Mutations in a minibinder against a bacterial peptidase A2 domain-containing protein

A tryptophan side chain on a beta strand is the landmark of this site on the target, a bacterial peptidase A2 domain-containing protein, of which the sequence below may be one domain. A 69-residue minibinder rests against this ring and pairs its own first strand with a strand near the target's N terminus. All structures and outcomes here are computed predictions, with nothing measured in a laboratory.

Target sequence: MRPVVFPYSLHRGIPHPIIPLEIRGARGEWKTIWMYVDSGAFVSILAEGEARVLGLEIERGQLTYSIVGDGSMIPVYVHQVPIRVGSIELTARLGFSPRLGVGFNLLGRQDLFTHFDVTFSDATRTVTFRPRA

Starting binder: MPLDEDALRKVRERYVAVAEEPEDFLVTEVVKGKDGKDYRAVMDLDIWRDSDGKNKGRLKVLSDKELPQ

Computed backbone of the complex, before any changes:
Amino acid sequence: MRPVVFPYSLHRGIPHPIIPLEIRGARGEWKTIWMYVDSGAFVSILAEGEARVLGLEIERGQLTYSIVGDGSMIPVYVHQVPIRVGSIELTARLGFSPRLGVGFNLLGRQDLFTHFDVTFSDATRTVTFRPRA
Amino acid sequence: MPLDEDALRKVRERYVAVAEEPEDFLVTEVVKGKDGKDYRAVMDLDIWRDSDGKNKGRLKVLSDKELPQ
């Protein structure tokens, strides 16, 4: 229906598809968490500290191991949480890891890219989520 | 309305300037408030092309939320 457009964020002078995603905390409140939209990642993985921001007890998540970035394997505690893109709310699997080595929370393809066509435009410095019916 | 009107005008002008096709879409981005604080704003953008082929736009704020410092 209507696409949802996010401008890139500058990080050390370079524009990146880092966006303020809304994630619903354990007490029902919507929190803004900055996420790097990463089509190269299947599983979404957030820093351990974001679980505290969301009021989630990290160990209540399902422990799994994910291969990230350079092929390294890290422990990930998976929670099912509501997220919101524009006016569209959906439940997504979000992993939280004490071993996330990059400096960004990663928003992967799982539970997202089947619901949205995601377009990265460096020319306009935007990432657009187009809902699929 | 807590958002700074000049900041909103600049958002509208930026999207009008880069639009490739007439389109209605939502924009979510950080916009300065009148109080100087950052707000996460969800905005409705309506872009059309006039008879001279120039893009025009209308922006409506749908929601806003103050971000932590």
């Amino acid at each position: 229906m209507r696409p949802v457009v996010f401008p890139y964020s500058l990080h050390r002078g370079i524009p990146h598809p880092i966006i303020p995603l809304e994630i619903r905390g354990a007490r029902g409140e919507w929190k803004t968490i900055w996420m790097y939209v990463d089509s190269g990642a299947f599983v979404s993985i957030l820093a351990e500290g974001e679980a505290r921001v969301l009021g989630l007890e990290i160990e209540r998540g399902q422990l799994t191991y994910s291969i990230v970035g350079d092929g390294s394997m890290i422990p990930v505690y998976v929670h099912q949480v509501p997220i919101r893109v524009g006016s569209i709310e959906l439940t997504a699997r979000l992993g939280f890891s004490p071993r996330l080595g990059v400096g960004f929370n990663l928003l992967g393809r799982q539970d997202l890219f089947t619901h949205f066509d995601v377009t990265f435009s460096d020319a306009t410095r935007t990432v657009t989520f187009r809902p699929r019916a | 309305m807590p958002l700074d009107e000049d900041a909103l005008r600049k958002v509208r002008e930026r999207y009008v300037a880069v639009a490739e096709e007439p389109e209605d879409f939502l924009v979510t981005e950080v916009v300065k408030g009148k109080d100087g604080k950052d707000y996460r704003a969800v905005m409705d953008l309506d872009i059309w092309r006039d008879s001279d082929g120039k893009n025009k736009g209308r922006l409506k704020v749908l929601s806003d939320k103050e971000l932590p410092q």

Each trial mutates the reference, meaning the best binder so far, and is compared with it. The starting binder is the first reference.

Trial 1 makes L26->V in the binder's first strand, where leucine touches target R2 and V4 and forms backbone hydrogen bonds with target P3 and V5. The variant is predicted to match the reference and is not kept. Valine preserves the strand pairing and the V4 contact, so the lost packing against R2 appears dispensable.

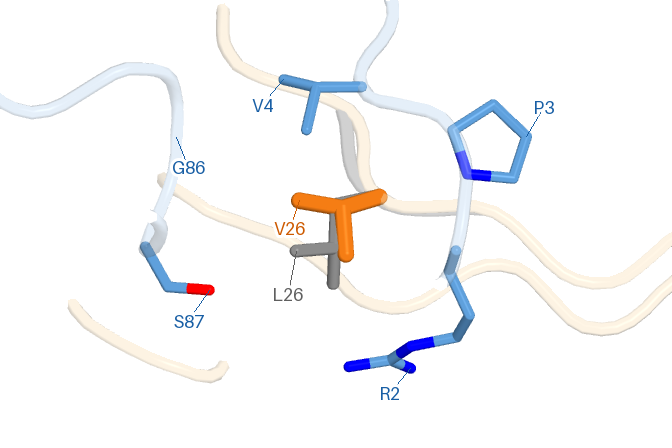
L26->V near target R2, P3 and V4, with the old side chain gray, the new one orange and target residues blue. The close-ups each come from a single predicted structure, whose polar contacts are dashed; some don't hold up in repeat predictions, and the text doesn't count them.

Trial 2, E23->Y, replaces a first-strand glutamate that forms a salt bridge with target R130. With this mutation, the complex is expected to form less readily. The variant cannot be placed reliably on the target, but losing the negative charge opposite the arginine is a plausible cause.

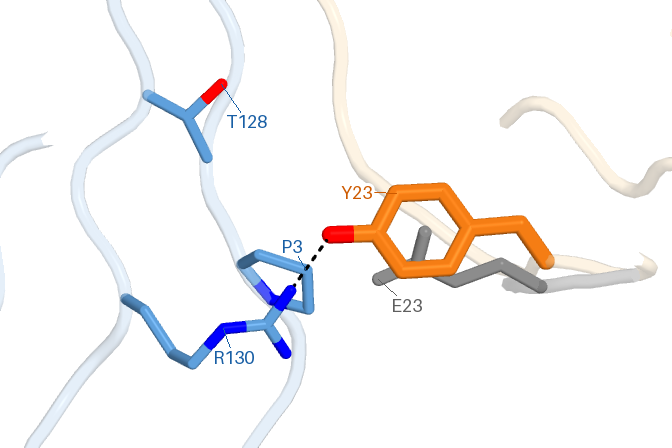
E23->Y with target P3, T128 and R130.

Trial 3 makes T28->A in the same strand, where threonine pairs its backbone with target V5 and lies against target F6. Following the mutation, predicted binding is greatly enhanced, and A28 is carried forward. Alanine makes the same contacts, so these alone do not explain the gain. Its smaller side chain may fit more easily beside F6, letting the paired strands settle together.

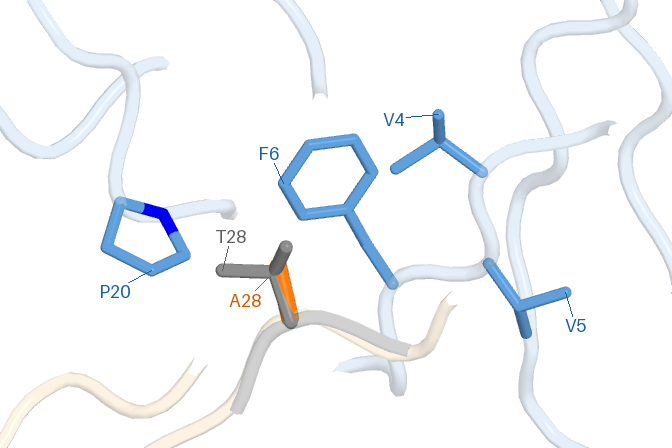
T28->A among target V4, V5, F6 and P20.

Trial 4 repeats L26->V with A28 in place, again shortening the leucine that touches target R2 and V4. Modelled binding is essentially unchanged, and leucine stays. Valine retains the backbone bonds and V4 contact but leaves R2, while binder K65 gains a salt bridge to target E22 without evident net benefit.

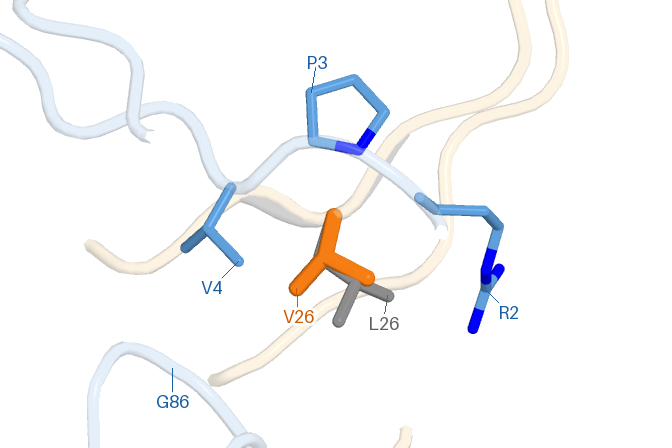
L26->V beside target R2, P3, V4 and G86.

Trial 5, D24->Y/F25->R, replaces a first-strand aspartate that pairs with the charge of target R2 and a phenylalanine that covers target P3 and V5. The mutations are predicted to leave the binder holding far less tightly. No dependable arrangement of the complex emerges. Removing an acid and adding a base near R2 could cause repulsion, and arginine is a poor partner for a nonpolar patch, but the two effects are not separated.

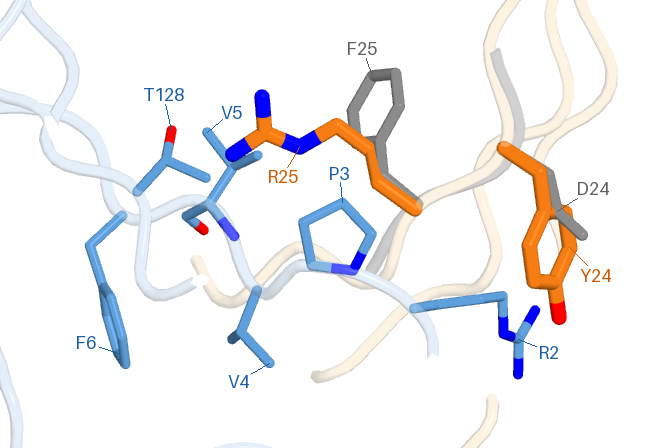
D24->Y/F25->R laid onto the earlier design's pose, with target R2, P3 and V5.

Trial 6 makes L67->H in a binder loop, where leucine rests on target T32. In predicted binding, the variant falls far short of the reference. Histidine lies against target W34 instead, and binder R40 gains a hydrogen bond to T32 while losing its bond to the target P20 backbone and its packing against target E22. The more polar ring seems to disturb the fit of this whole region.

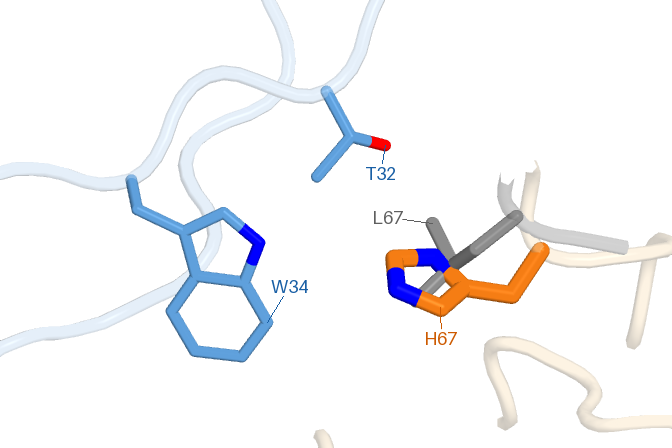
L67->H with target T32 and W34.

Trial 7, V30->S, changes the first-strand valine that meets target W34. With serine there, the complex is expected to form far less readily, and its geometry is uncertain. A small hydroxyl-bearing side chain probably cannot replace the hydrophobic surface that valine offers the indole ring.

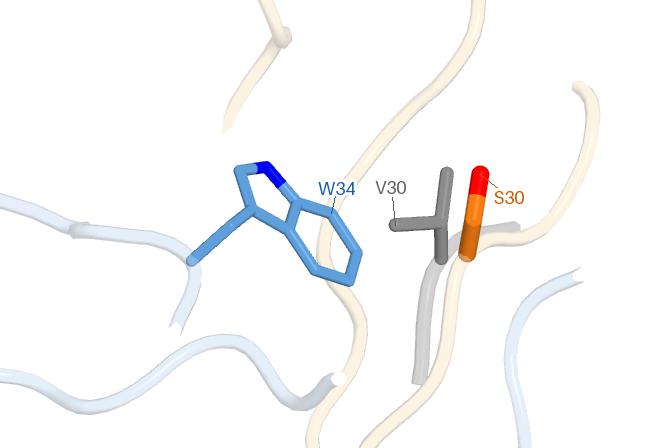
V30->S next to target W34.

Trial 8 makes F25->Y, adding a hydroxyl to the ring that covers target P3 and V5. After this change, predicted binding is reduced. Tyrosine touches the same residues, so no lost contact accounts for the decline. Its hydroxyl may be crowded or poorly solvated at this nonpolar patch.

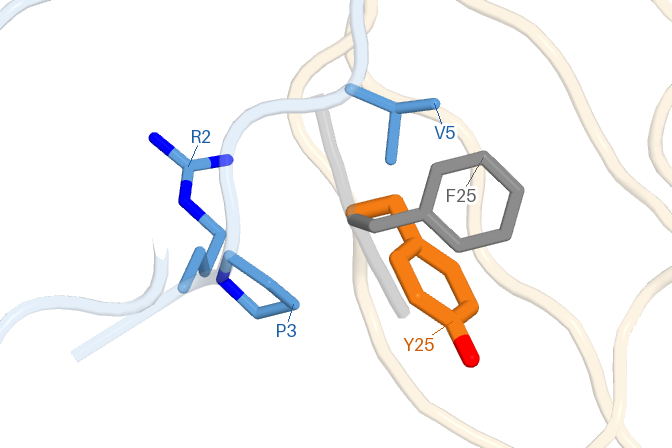
F25->Y with target R2, P3 and V5.

Trial 9, V27->P/A28->G, alters a first-strand valine that only grazes target V5 and the alanine that pairs with V5 and touches target F6. Computed binding is greatly reduced, with no reliable placement of the binder. Proline lacks a backbone amide hydrogen and glycine adds flexibility, so either could undermine the pairing strand.

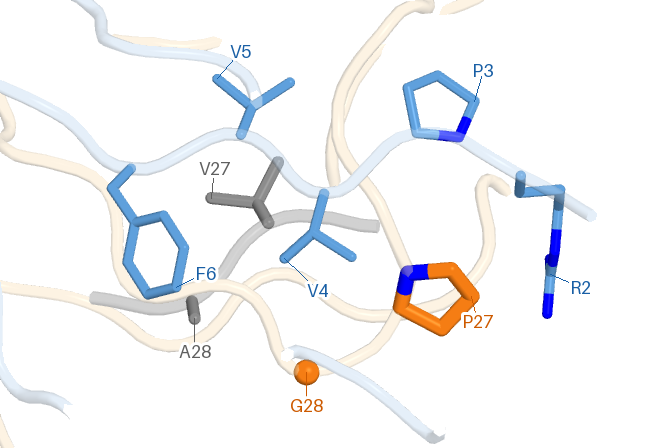
V27->P/A28->G laid onto the earlier design's pose, along target R2 through F6.

Trial 10 makes D24->W, removing the aspartate's salt bridge to target R2. The binder is predicted to hold about as tightly, and D24 stays. Tryptophan lies against R2, perhaps making up for the charge pair through contact between ring and arginine. This tolerance of an aromatic residue points to F25->R as the likelier problem in trial 5.

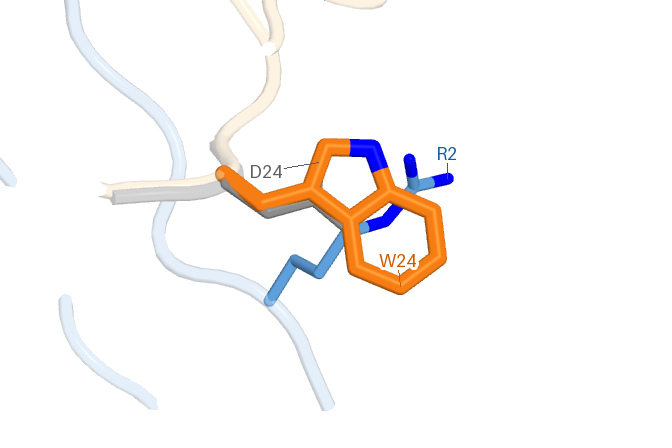
D24->W beside target R2.

Trial 11, E29->Q/L62->Y, changes a first-strand glutamate touching target P7 and a third-strand leucine that scarcely reaches target R2. The variant is predicted to outperform the reference by a wide margin, and both mutations are kept. Glutamine stays on P7, tyrosine meets target S87, and binder R14 now hydrogen-bonds to the backbone of target T124 and R125. The broader interface or the removed charge may help, but neither mutation can be credited alone.

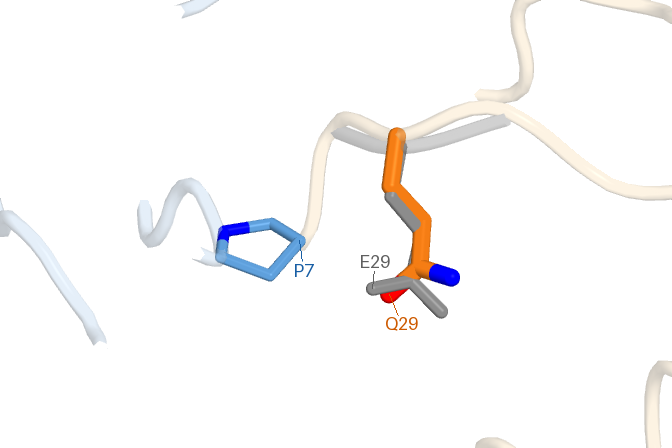
E29->Q beside target P7.

Trial 12 makes R14->P in the binder's first helix, replacing the arginine bonded to target T124 and R125. With this mutation, the complex is expected to form much less readily. Proline makes no lasting target contact, and binder R40 loses its bond to target P20 and approaches the like-charged target R84. Both the missing hydrogen bonds and distortion of the helix could contribute.

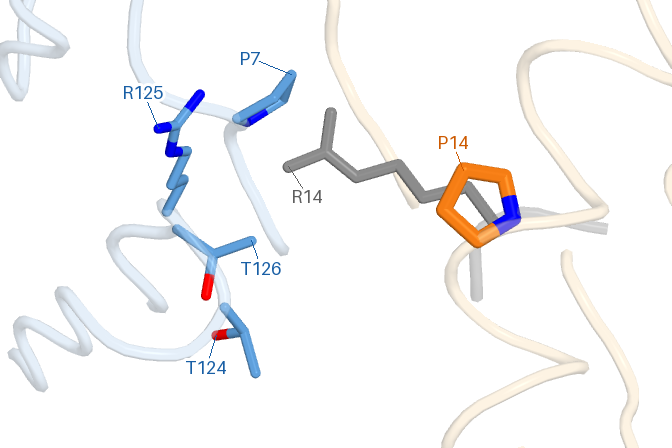
R14->P with target P7, T124, R125 and T126.

Trial 13, F25->I, again replaces the phenylalanine over target P3 and V5. Following the mutation, predicted binding is enhanced, and I25 joins the reference. Isoleucine keeps both contacts and adds a backbone hydrogen bond to target R2, while binder E23 and V42 gain contact with target P3 and G86, respectively. A compact, beta-branched residue may suit this strand and patch better, even though binder R40 loses contacts with target P20 and T32 and nears target R84.

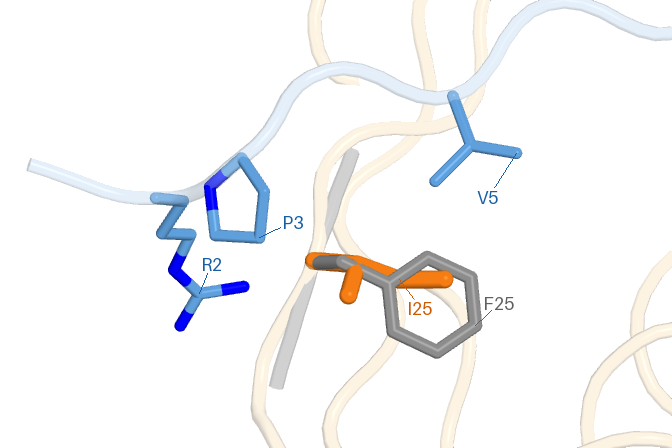
F25->I with target R2, P3 and V5.

Trial 14, V42->P/K65->T, replaces the second-strand valine on target G86 and a third-strand lysine that hydrogen-bonds to the backbone of target W30. Modelled binding is sharply reduced, and the binder's position is unresolved. Proline may disrupt the binder's sheet, and threonine is probably too short to reach W30, though their shares are unknown.

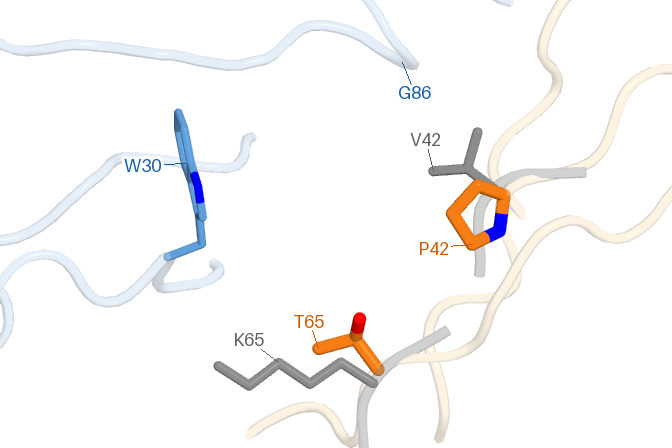
V42->P/K65->T laid onto the earlier design's pose, with target W30 and G86.

Trial 15 makes L26->F, enlarging the leucine that now touches target R2, V4 and G86. This is predicted to leave the binder less tightly bound. Phenylalanine keeps the backbone pairing and the R2 and V4 contacts but meets target S87 in place of G86. Since the smaller valine is tolerated, the ring may simply be too bulky.

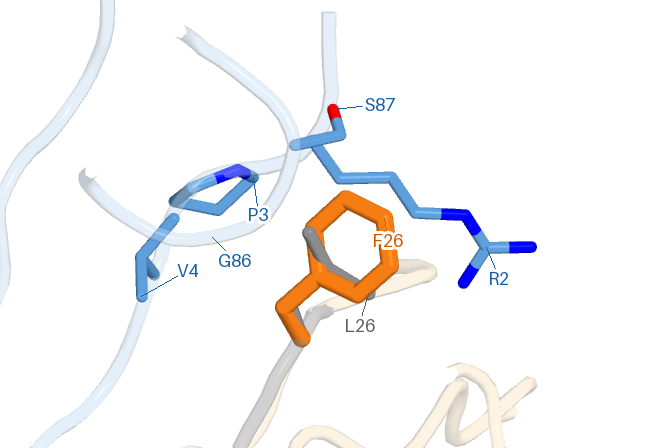
L26->F among target R2, V4, G86 and S87.

Trial 16 makes V18->I/R40->F. The helical valine touches target T124, while the second-strand arginine lies against target E22 in a salt bridge, close to the positive target R84. The variant outperforms the reference in predicted binding and replaces it. Isoleucine stays on T124 and phenylalanine covers target P20 and E22, although binder I25 loses its hydrogen bond to target R2 and binder D44 its packing there. Exchanging charge repulsion for nonpolar contact could explain the gain, as could a fuller fit at T124.

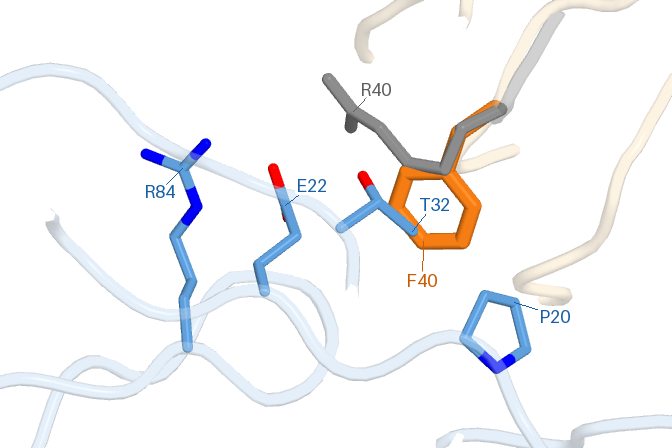
R40->F among target P20, E22, T32 and R84.

Trial 17, R14->P/Y62->N, removes the arginine bonded to target T124 and R125 and the tyrosine resting on target S87. With both mutations, the complex is expected to form far less readily. Neither new residue stays in touch with the target, and binder E23 leaves target P3 while binder F40 gains target T32. The proline could suffice, given trial 12, so the effect of asparagine remains unclear.

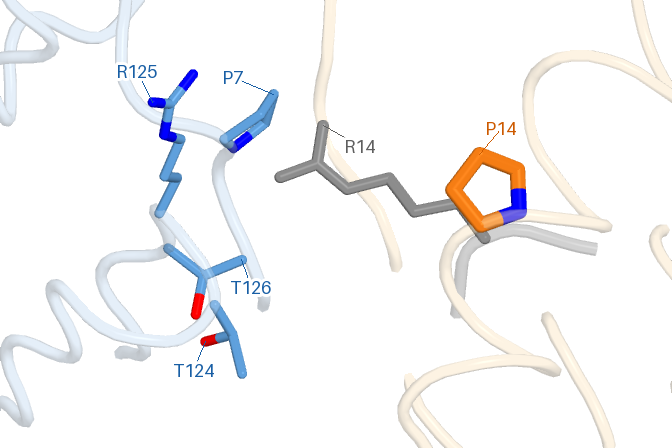
R14->P near target P7, T124, R125 and T126.

Trial 18 makes L26->T, putting a small polar residue in place of the leucine against target R2, V4 and G86. Predicted binding is about the same, and the reference stands. Threonine keeps the backbone pairing and V4 contact, while target R2 gains backbone hydrogen bonds from binder I25 and L45 and packing from binder D44. These may offset the lost leucine contacts.

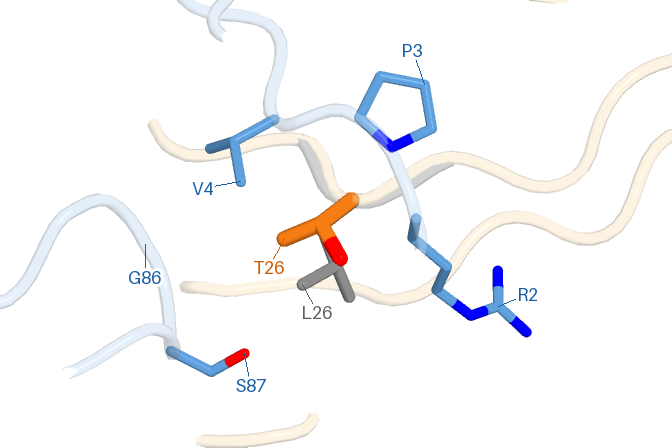
L26->T among target R2, P3, V4 and G86.

The best design overall is that of trial 16, which carries V18->I/F25->I/T28->A/E29->Q/R40->F/L62->Y. It is predicted to bind far better than the starting binder, and its interface is modelled with confidence.

Final binder: MPLDEDALRKVRERYVAIAEEPEDILVAQVVKGKDGKDYFAVMDLDIWRDSDGKNKGRLKVYSDKELPQ

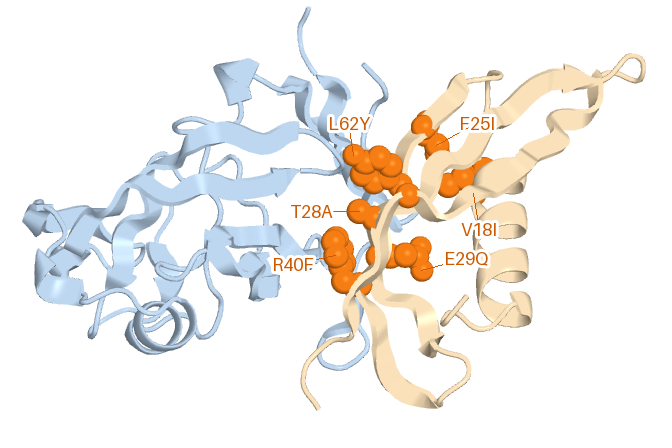
The whole final complex, with the target pale blue, the binder pale orange and side chains that differ from the start as orange spheres.

For this target, the predictions favor an intact binder strand whose positions 26 and 28 pair with the backbone of target P3 and V5. Along that strand they prefer isoleucine at 25 over target P3 and V5, alanine rather than threonine at 28 against target F6, and hydrophobic valine at 30 against target W34. Binder position 26 accepts leucine, valine or threonine. An acid is favored at binder position 23, opposite target R130, whereas position 24 can meet target R2 with either aspartate or tryptophan.

Around the strand, the predictions favor binder R14 reaching the backbone of target T124 and R125, and binder L67 on target T32. Binder Q29 with Y62, and I18 with F40, are supported only as pairs. The binder changes to avoid, on these predictions, are tyrosine at 23 or 25, phenylalanine at 26, serine at 30, histidine at 67 and probably arginine at 25. Every variant that puts proline into the binder's helix or strands is also predicted to bind far less well, although only at position 14 is proline tested alone.